# A nanobody against endo-1,4-beta-xylanase A

The site on this *Peptoniphilus ivorii* protein poses a mixed chemical problem: nonpolar side chains lie among charged residues and exposed loop backbone. A binder has to cover the greasy surface without leaving nearby polar groups short of partners. All structures and effects on binding described here were computed, not measured.

Target sequence, possibly a single domain: MKQIRRKIAAALAVLMLLPSAVYAKNFSDIGGHWSAPYVRTLSDMGIVSGYGDGSFRPNGTVSKAEFFAMVNRAAGLRRTYTVTFSDVAPGSWYYREVAKGVKAGYLTPTTGRLHPNQPISRQEAMRILAYMYNMTASPGSLSRFSDANFIAPAARPGVAALVDAGVVSGYGDGRFVPGGSITRGEVAKVFQVLIANYNKPLARTVLDSKIPFGPRDLYE

Starting nanobody: QVQLVESGGGLVQAGGSLKVSCAASGRTLSDDSVAWFRQAPGKEREFVSGIDYKGDTYYADSVKGRFTISRDNTKNTVSLQMDSLKPEDTAVYYCAAGGFFGFFPERPEDFDYWGQGTQVTVSS

Backbone model:
Amino acid sequence: MKQIRRKIAAALAVLMLLPSAVYAKNFSDIGGHWSAPYVRTLSDMGIVSGYGDGSFRPNGTVSKAEFFAMVNRAAGLRRTYTVTFSDVAPGSWYYREVAKGVKAGYLTPTTGRLHPNQPISRQEAMRILAYMYNMTASPGSLSRFSDANFIAPAARPGVAALVDAGVVSGYGDGRFVPGGSITRGEVAKVFQVLIANYNKPLARTVLDSKIPFGPRDLYE
Amino acid sequence: QVQLVESGGGLVQAGGSLKVSCAASGRTLSDDSVAWFRQAPGKEREFVSGIDYKGDTYYADSVKGRFTISRDNTKNTVSLQMDSLKPEDTAVYYCAAGGFFGFFPERPEDFDYWGQGTQVTVSS
């Protein structure tokens, strides 16, 4: 806890992530898709640009490694910590992204498997985002979901916070589906809504603050 | 230690062609996201082209249709074929690796490794 006084300077660096103009893109594959308003808003702000063929691929699933890269770049993370996961090799494209996640504290370093190429679950994605924005809540609101029992204990405070803030909702059938794979369209929505709360720099300062470890039970 | 070394720059007349190449040591480019950036005098470094770990290619609008990025896994190189060159293509061209394509705009600060650059000059 030696460098708490430097958190404000790091948060200011994060707040300046978008100085360069990036023109908005018209994506070929979002017309009629429910995520289109969110993707267009992010594109107009210069935050997303999609794939080189002009697509966004809103129904594509997101791997753990890809999600870490998305979170790390959105938060402007640069600092790293030791990576000990048995399935994360130093030569992999995601090695430094995992190292940033460990440094930020949303990944707990173990000698076990991370499964970086598996699709990230909705609950794990939301736990990480709630952690990164320093959002937590009593899990009582989760009782509205018929499958609340399947939300992992470590994810419940973060999922509850995002639900209470209107960042995420369940499905029309009353389920949350905590083990379901998150899509690129869902990530775009969550980022757009969280950016609307961008005036909470303390949450980003805390996440920039060298917290080395997070809950272990979601990553094994 | 990772090193990226650009080559193939030079002077060419407008309408001509040039090929720049990036060779790597200490890192395998076939498993990486690699980009070309360029910087003209007095301007910020800007994205030109990229190829991700899956083989998807990316082009800035100003070069689309004129430039072609490719990867040679046997030589551990990434190359940029630049056709129909214009004076505004004059810049130092940098190779960068360790990025992430397909979601956020391609920004210089998001790439982990950089070469020293190679000068491309297009005379009118």

Numbering runs sequentially along each chain, not by an antibody scheme. Every substitution was in the nanobody, and each design was compared with the template, the best design up to that point.

## The middle of CDR3

The first design combined G102Y and R107P. The backbone of G102 had hydrogen-bonded to target R184, while R107 had no consistent partner. The pair was predicted to be strongly deleterious, and no reliable complex emerged. Tyrosine may have crowded a turn suited to glycine, or proline may have distorted the loop.

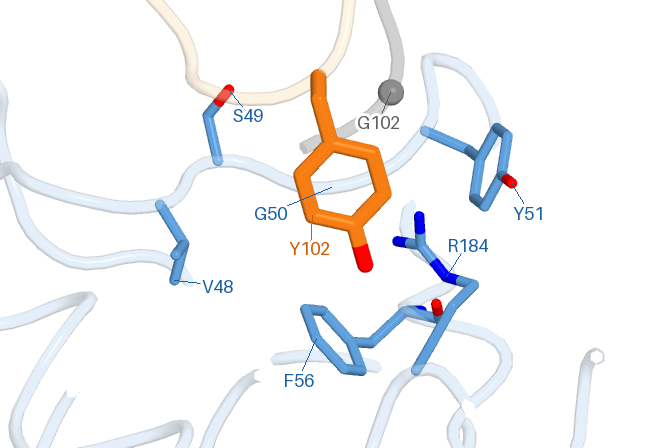
G102Y laid onto the earlier pose near target S49, Y51 and R184, with the old side chain gray, the new one orange and target residues blue. Throughout, dashed lines are the polar contacts of just the one model drawn; the text follows the consensus of the predictions, so the two can differ.

## CDR2 and CDR3 along the target's G46–G52 loop

In CDR2, Y58L replaced a ring that rested against target Y51 and G52. This was expected to hurt, and the template stayed unchanged. The pose was too uncertain to show what leucine touched or why it fared worse.

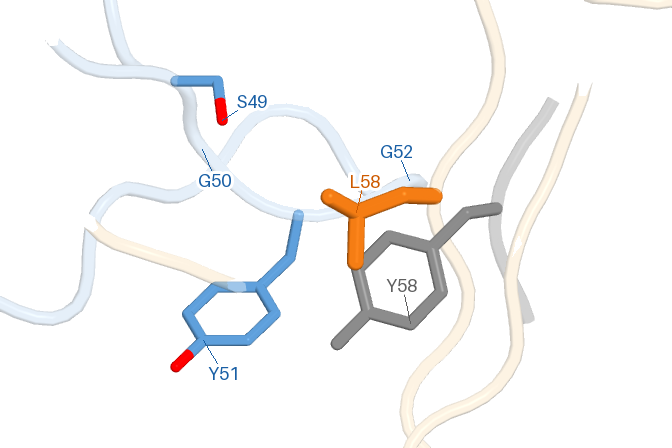
Y58L beside target S49, G50, Y51 and G52.

P105V and E106P came together in CDR3. P105 had lain against target I47 and V48, and E106 had grazed target S49. The pair was predicted to be beneficial and entered the template. V105 kept the nonpolar contacts, reached target S49, and used its backbone to hydrogen-bond with target R73 and the backbone of target I47. P106 only brushed target R73, and Y58 lost touch with target G52. Valine has the backbone NH that proline lacks, which plausibly allowed the pairing with I47, though neither substitution was tested alone.

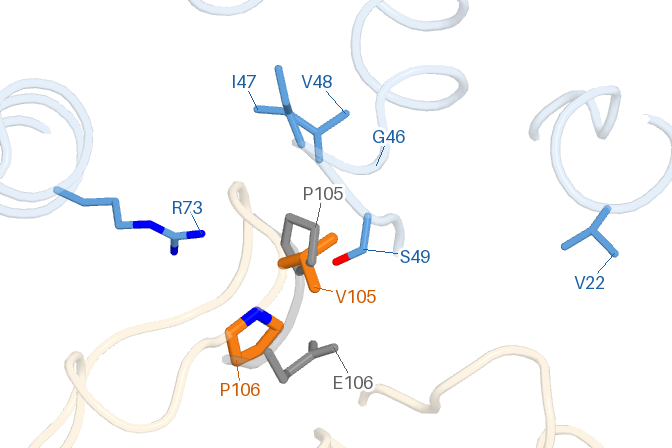
P105V and E106P near target I47, V48, S49 and R73.

Y58V removed the tyrosine, which by now leaned only on target Y51. The substitution was expected to help and was carried forward. Valine made just glancing contact with target S49, G50 and G52, so the contacts did not explain the gain. Its compact shape may have fitted better, but leucine had been tried on a different template, which limited the comparison.

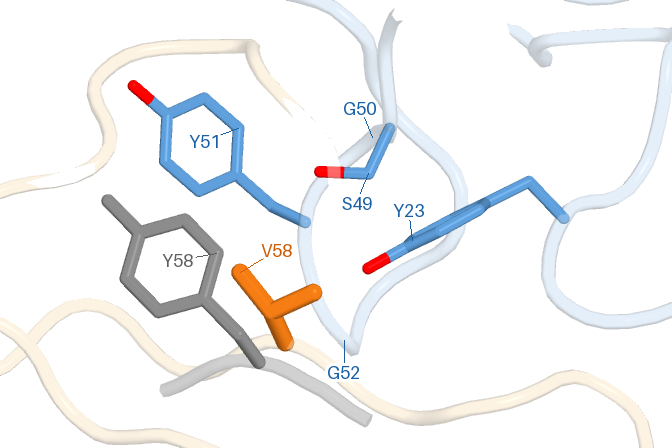
Y58V beside target S49, G50, Y51 and G52.

## The nonpolar patch around target M70

F103Q was paired with D110H. F103 had nestled among target V48, F56, M70, V187 and A188, its backbone bonded to that of target S49, and D110 had formed a salt bridge with target R73. The prediction was strongly deleterious. Q103 kept the backbone bond but touched only F56 and M70 of that cluster, while H110 met the arginine without a salt bridge. Poorer filling of the pocket and loss of the charge pair could both have contributed.

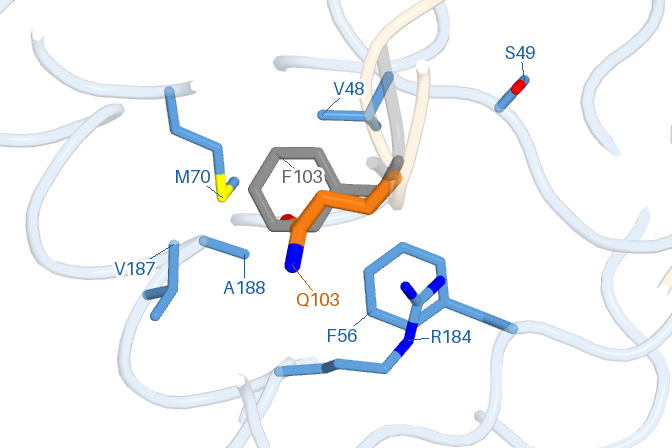
F103Q among target V48, F56, M70, V187 and A188.

The next design took V58F, at the light contact with target S49, G50 and G52, and F103M, in the same nonpolar pocket. Together they were expected to hurt, so neither was kept. F58 settled against target Y51. M103 preserved the phenylalanine's contacts and added target R184, while F100 lost target E66. A flexible chain may have filled the pocket less snugly than a ring, or the bulk restored at 58 may have been unwelcome.

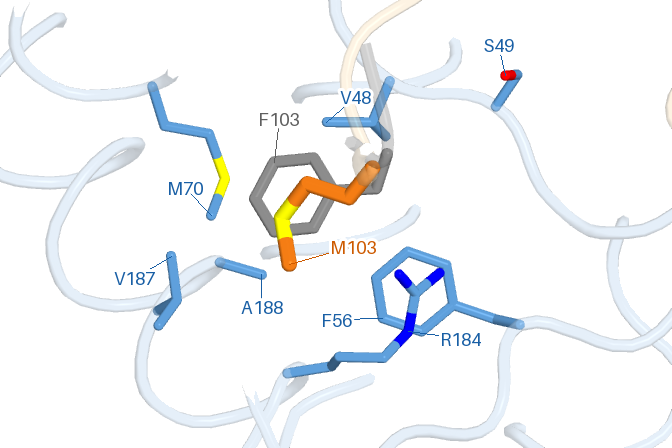
F103M among target V48, F56, M70, R184 and V187.

F100V and F104G removed two CDR3 rings. F100 had covered target E66, A69, M70 and W93, and F104 had covered target I47, V48, M70, R73 and F191. This design was predicted to be highly deleterious and could not be placed with confidence. Stripping so much nonpolar surface was the likely cause, with each position's share unknown.

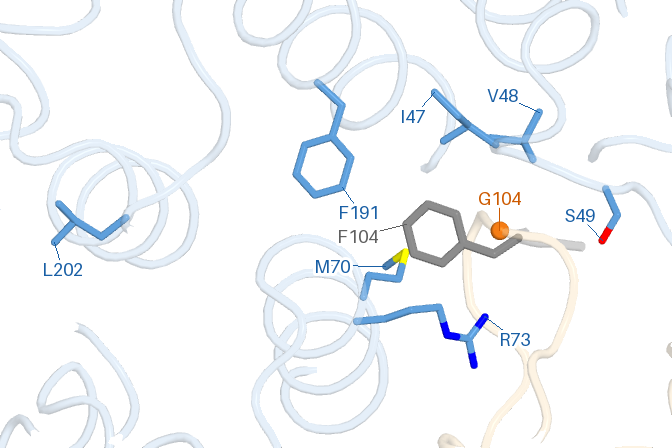
F104G near target I47, V48, M70, R73 and F191.

V58S and F103D put polar groups at the light contact with target S49, G50 and G52 and in the pocket lined by target V48, F56 and M70. Binding was expected to suffer badly, and no dependable pose was found. Burying a carboxylate among nonpolar residues is usually costly, although the serine could not be ruled out.

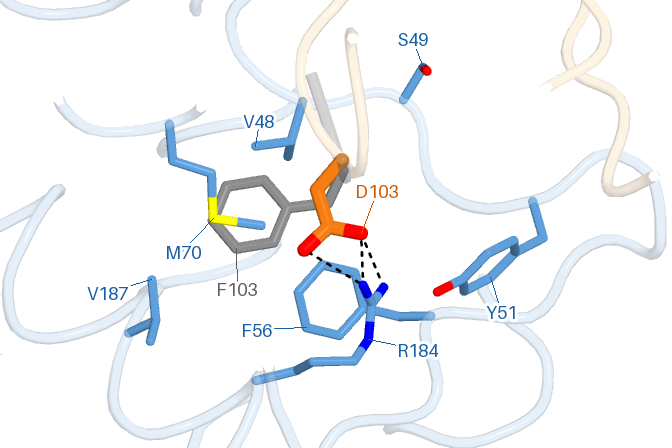
F103D near target V48, F56, M70 and V187.

## Contacts with target E66 and I47

K54G in CDR2 accompanied V105T. K54 had formed a salt bridge with target E66, and V105 had sat against target I47 and V48. The combination was predicted to be strongly deleterious. G54 had no lasting contact. T105 retained the backbone bonds and added hydrogen bonds to target S49 and the backbone of target G46, I47 and V48, but lost the nonpolar packing. The new bonds apparently did not repay the lost salt bridge, the lost packing, or both.

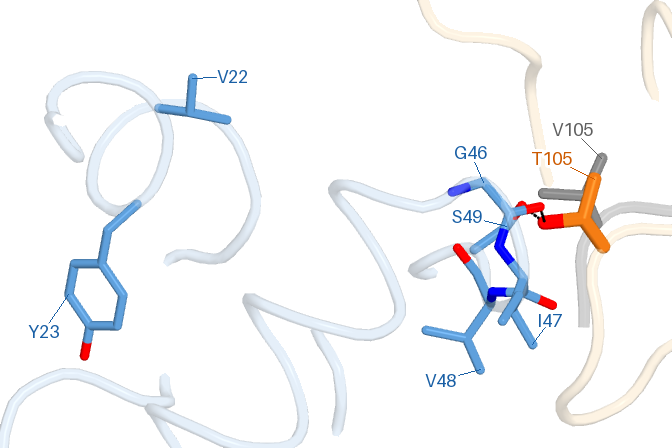
V105T beside target G46, I47, V48 and S49.

## CDR3 and CDR2 around target W93

F100W and D112Y were introduced together. F100 had spanned target E66, A69, M70 and W93, whereas D112 hardly reached target R96. This pair was expected to help, and it joined the template. Y112 lay against target R96 and hydrogen-bonded to target E97 and the backbone of target W93, R96 and E97. W100 only skimmed target W93, and neighbouring F101 now covered the surface that F100 had held. G99 gained a backbone pairing with target W93, and R27 in CDR1 bonded to the backbone of target S92. The gain could have come from the tyrosine's reach, the rearranged loop, or both.

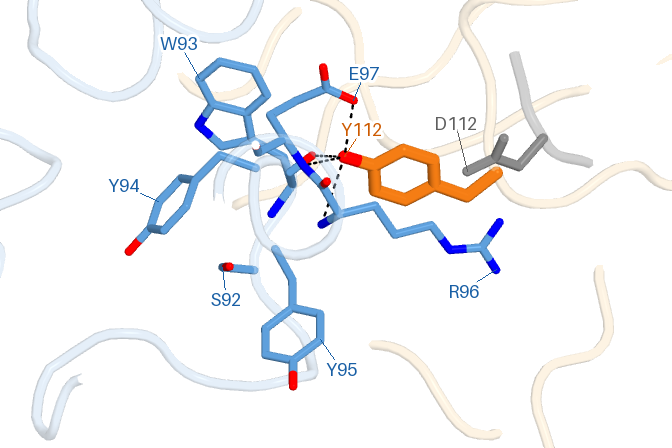
D112Y beside target W93, R96 and E97.

G99M and F104W enlarged two residues: the glycine paired with the backbone of target W93, and the ring set among target I47, V48, M70, R73 and F191. They were expected to hurt substantially. W104 kept those contacts and added a backbone bond to target S49. M99 touched target A69, W93 and E97 but lost its backbone pairing, and R27 and Y112 also lost bonds to the target backbone. Methionine may have wedged this region apart, though tryptophan could have contributed.

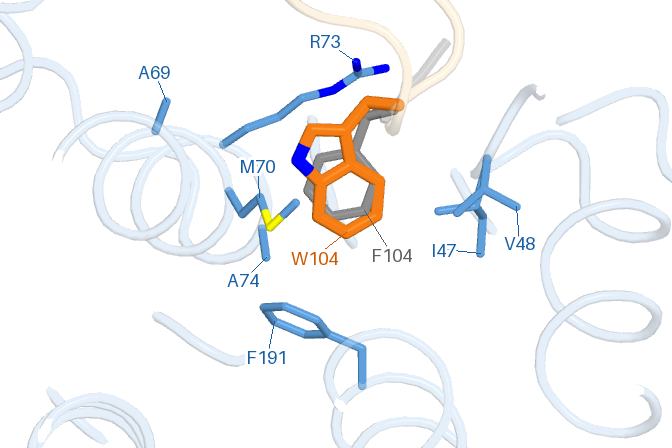
F104W among target I47, V48, M70, R73 and F191.

Y53N in CDR2 came with Y113F in CDR3. Y53 had hydrogen-bonded to target E66 and pressed against both it and target W93, while Y113 had only brushed target R96. A strongly deleterious effect was predicted. Neither new residue held a contact, and the pose shifted: W100 moved onto target A69, M70 and W93, while R27 and G99 lost their hydrogen bonds and F101 lost target E66. Y53 seemed the likelier anchor, as it had been the more engaged of the two.

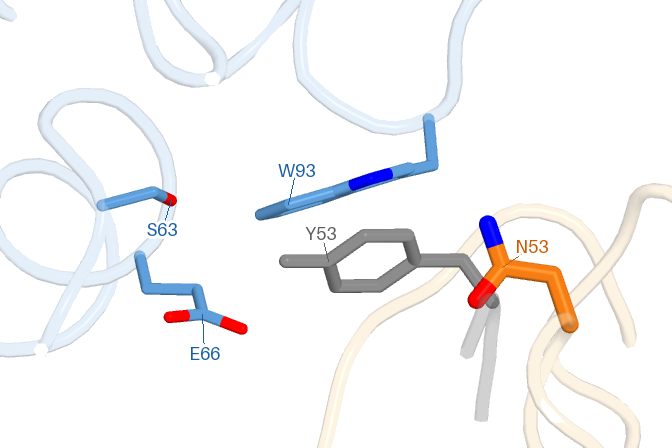
Y53N near target S63, E66 and W93.

Y112H alone replaced the tyrosine that lay on target R96 and bonded to target E97 and the nearby backbone. It was expected to hurt severely. Histidine still touched target R96 and hydrogen-bonded to it and E97, but the bonds to the target backbone disappeared. The shorter ring probably could not reach as far as the tyrosine hydroxyl.

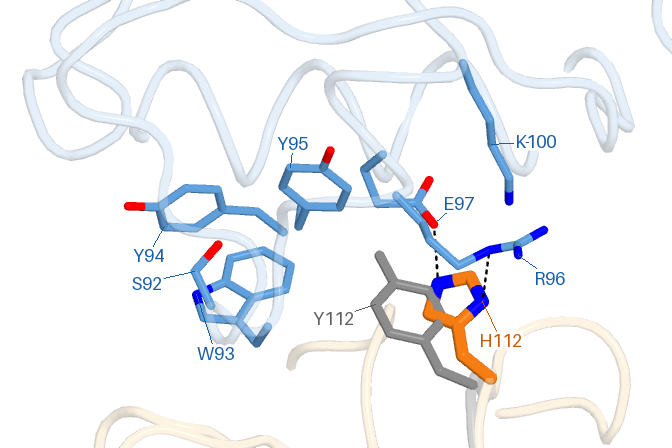
Y112H beside target W93, R96 and E97.

## CDR3 across target M70 and I47

F101L was combined with V105Y. F101 had covered target E66, A69, M70 and W93, and V105 had fitted against target I47, V48 and S49. The pair was predicted to be very deleterious, leaving no trustworthy pose. Leucine may have covered too little surface, or tyrosine may have been too large to permit the backbone pairing with target I47.

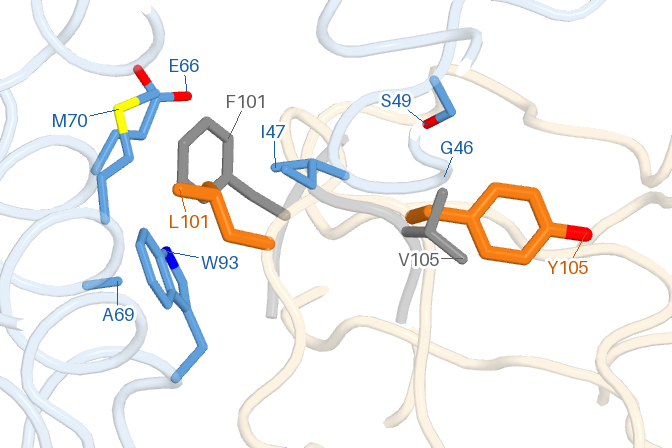
F101L and V105Y near target I47, S49, E66, M70 and W93.

## What the predictions favor at this site

The best design carried Y58V, F100W, P105V, E106P and D112Y. It was predicted to bind far better than the start, with a confidently modelled interface.

Final sequence: QVQLVESGGGLVQAGGSLKVSCAASGRTLSDDSVAWFRQAPGKEREFVSGIDYKGDTVYADSVKGRFTISRDNTKNTVSLQMDSLKPEDTAVYYCAAGGWFGFFVPRPEDFYYWGQGTQVTVSS

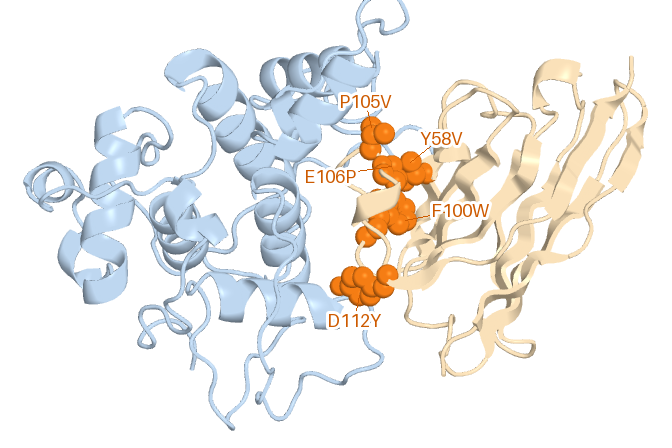
The final complex, with the target pale blue, the nanobody pale orange and the side chains that differ from the start as orange spheres.

The predictions favored a CDR3 that laid F101, F103 and F104 over the nonpolar surface around target M70, with the backbones of F103 and V105 paired to target S49 and I47. Compact valines suited positions 58 and 105, and glycines at 99 and 102 accompanied backbone bonds to target W93 and R184. At 112, tyrosine was clearly preferred to histidine, probably for its reach toward the target backbone. Around this core, Y53 and K54 engaged target E66, and D56 and D110 formed salt bridges with target R57 and R73.

The changes to avoid appeared to be polar residues at 103, smaller side chains at 101 or 104, bulk at 99, 102 or 105, and loss of the partners for target E66 and R73. Most of these came from paired substitutions, so they remained inferences. Added hydrogen bonds or contacts did not by themselves ensure better predicted binding.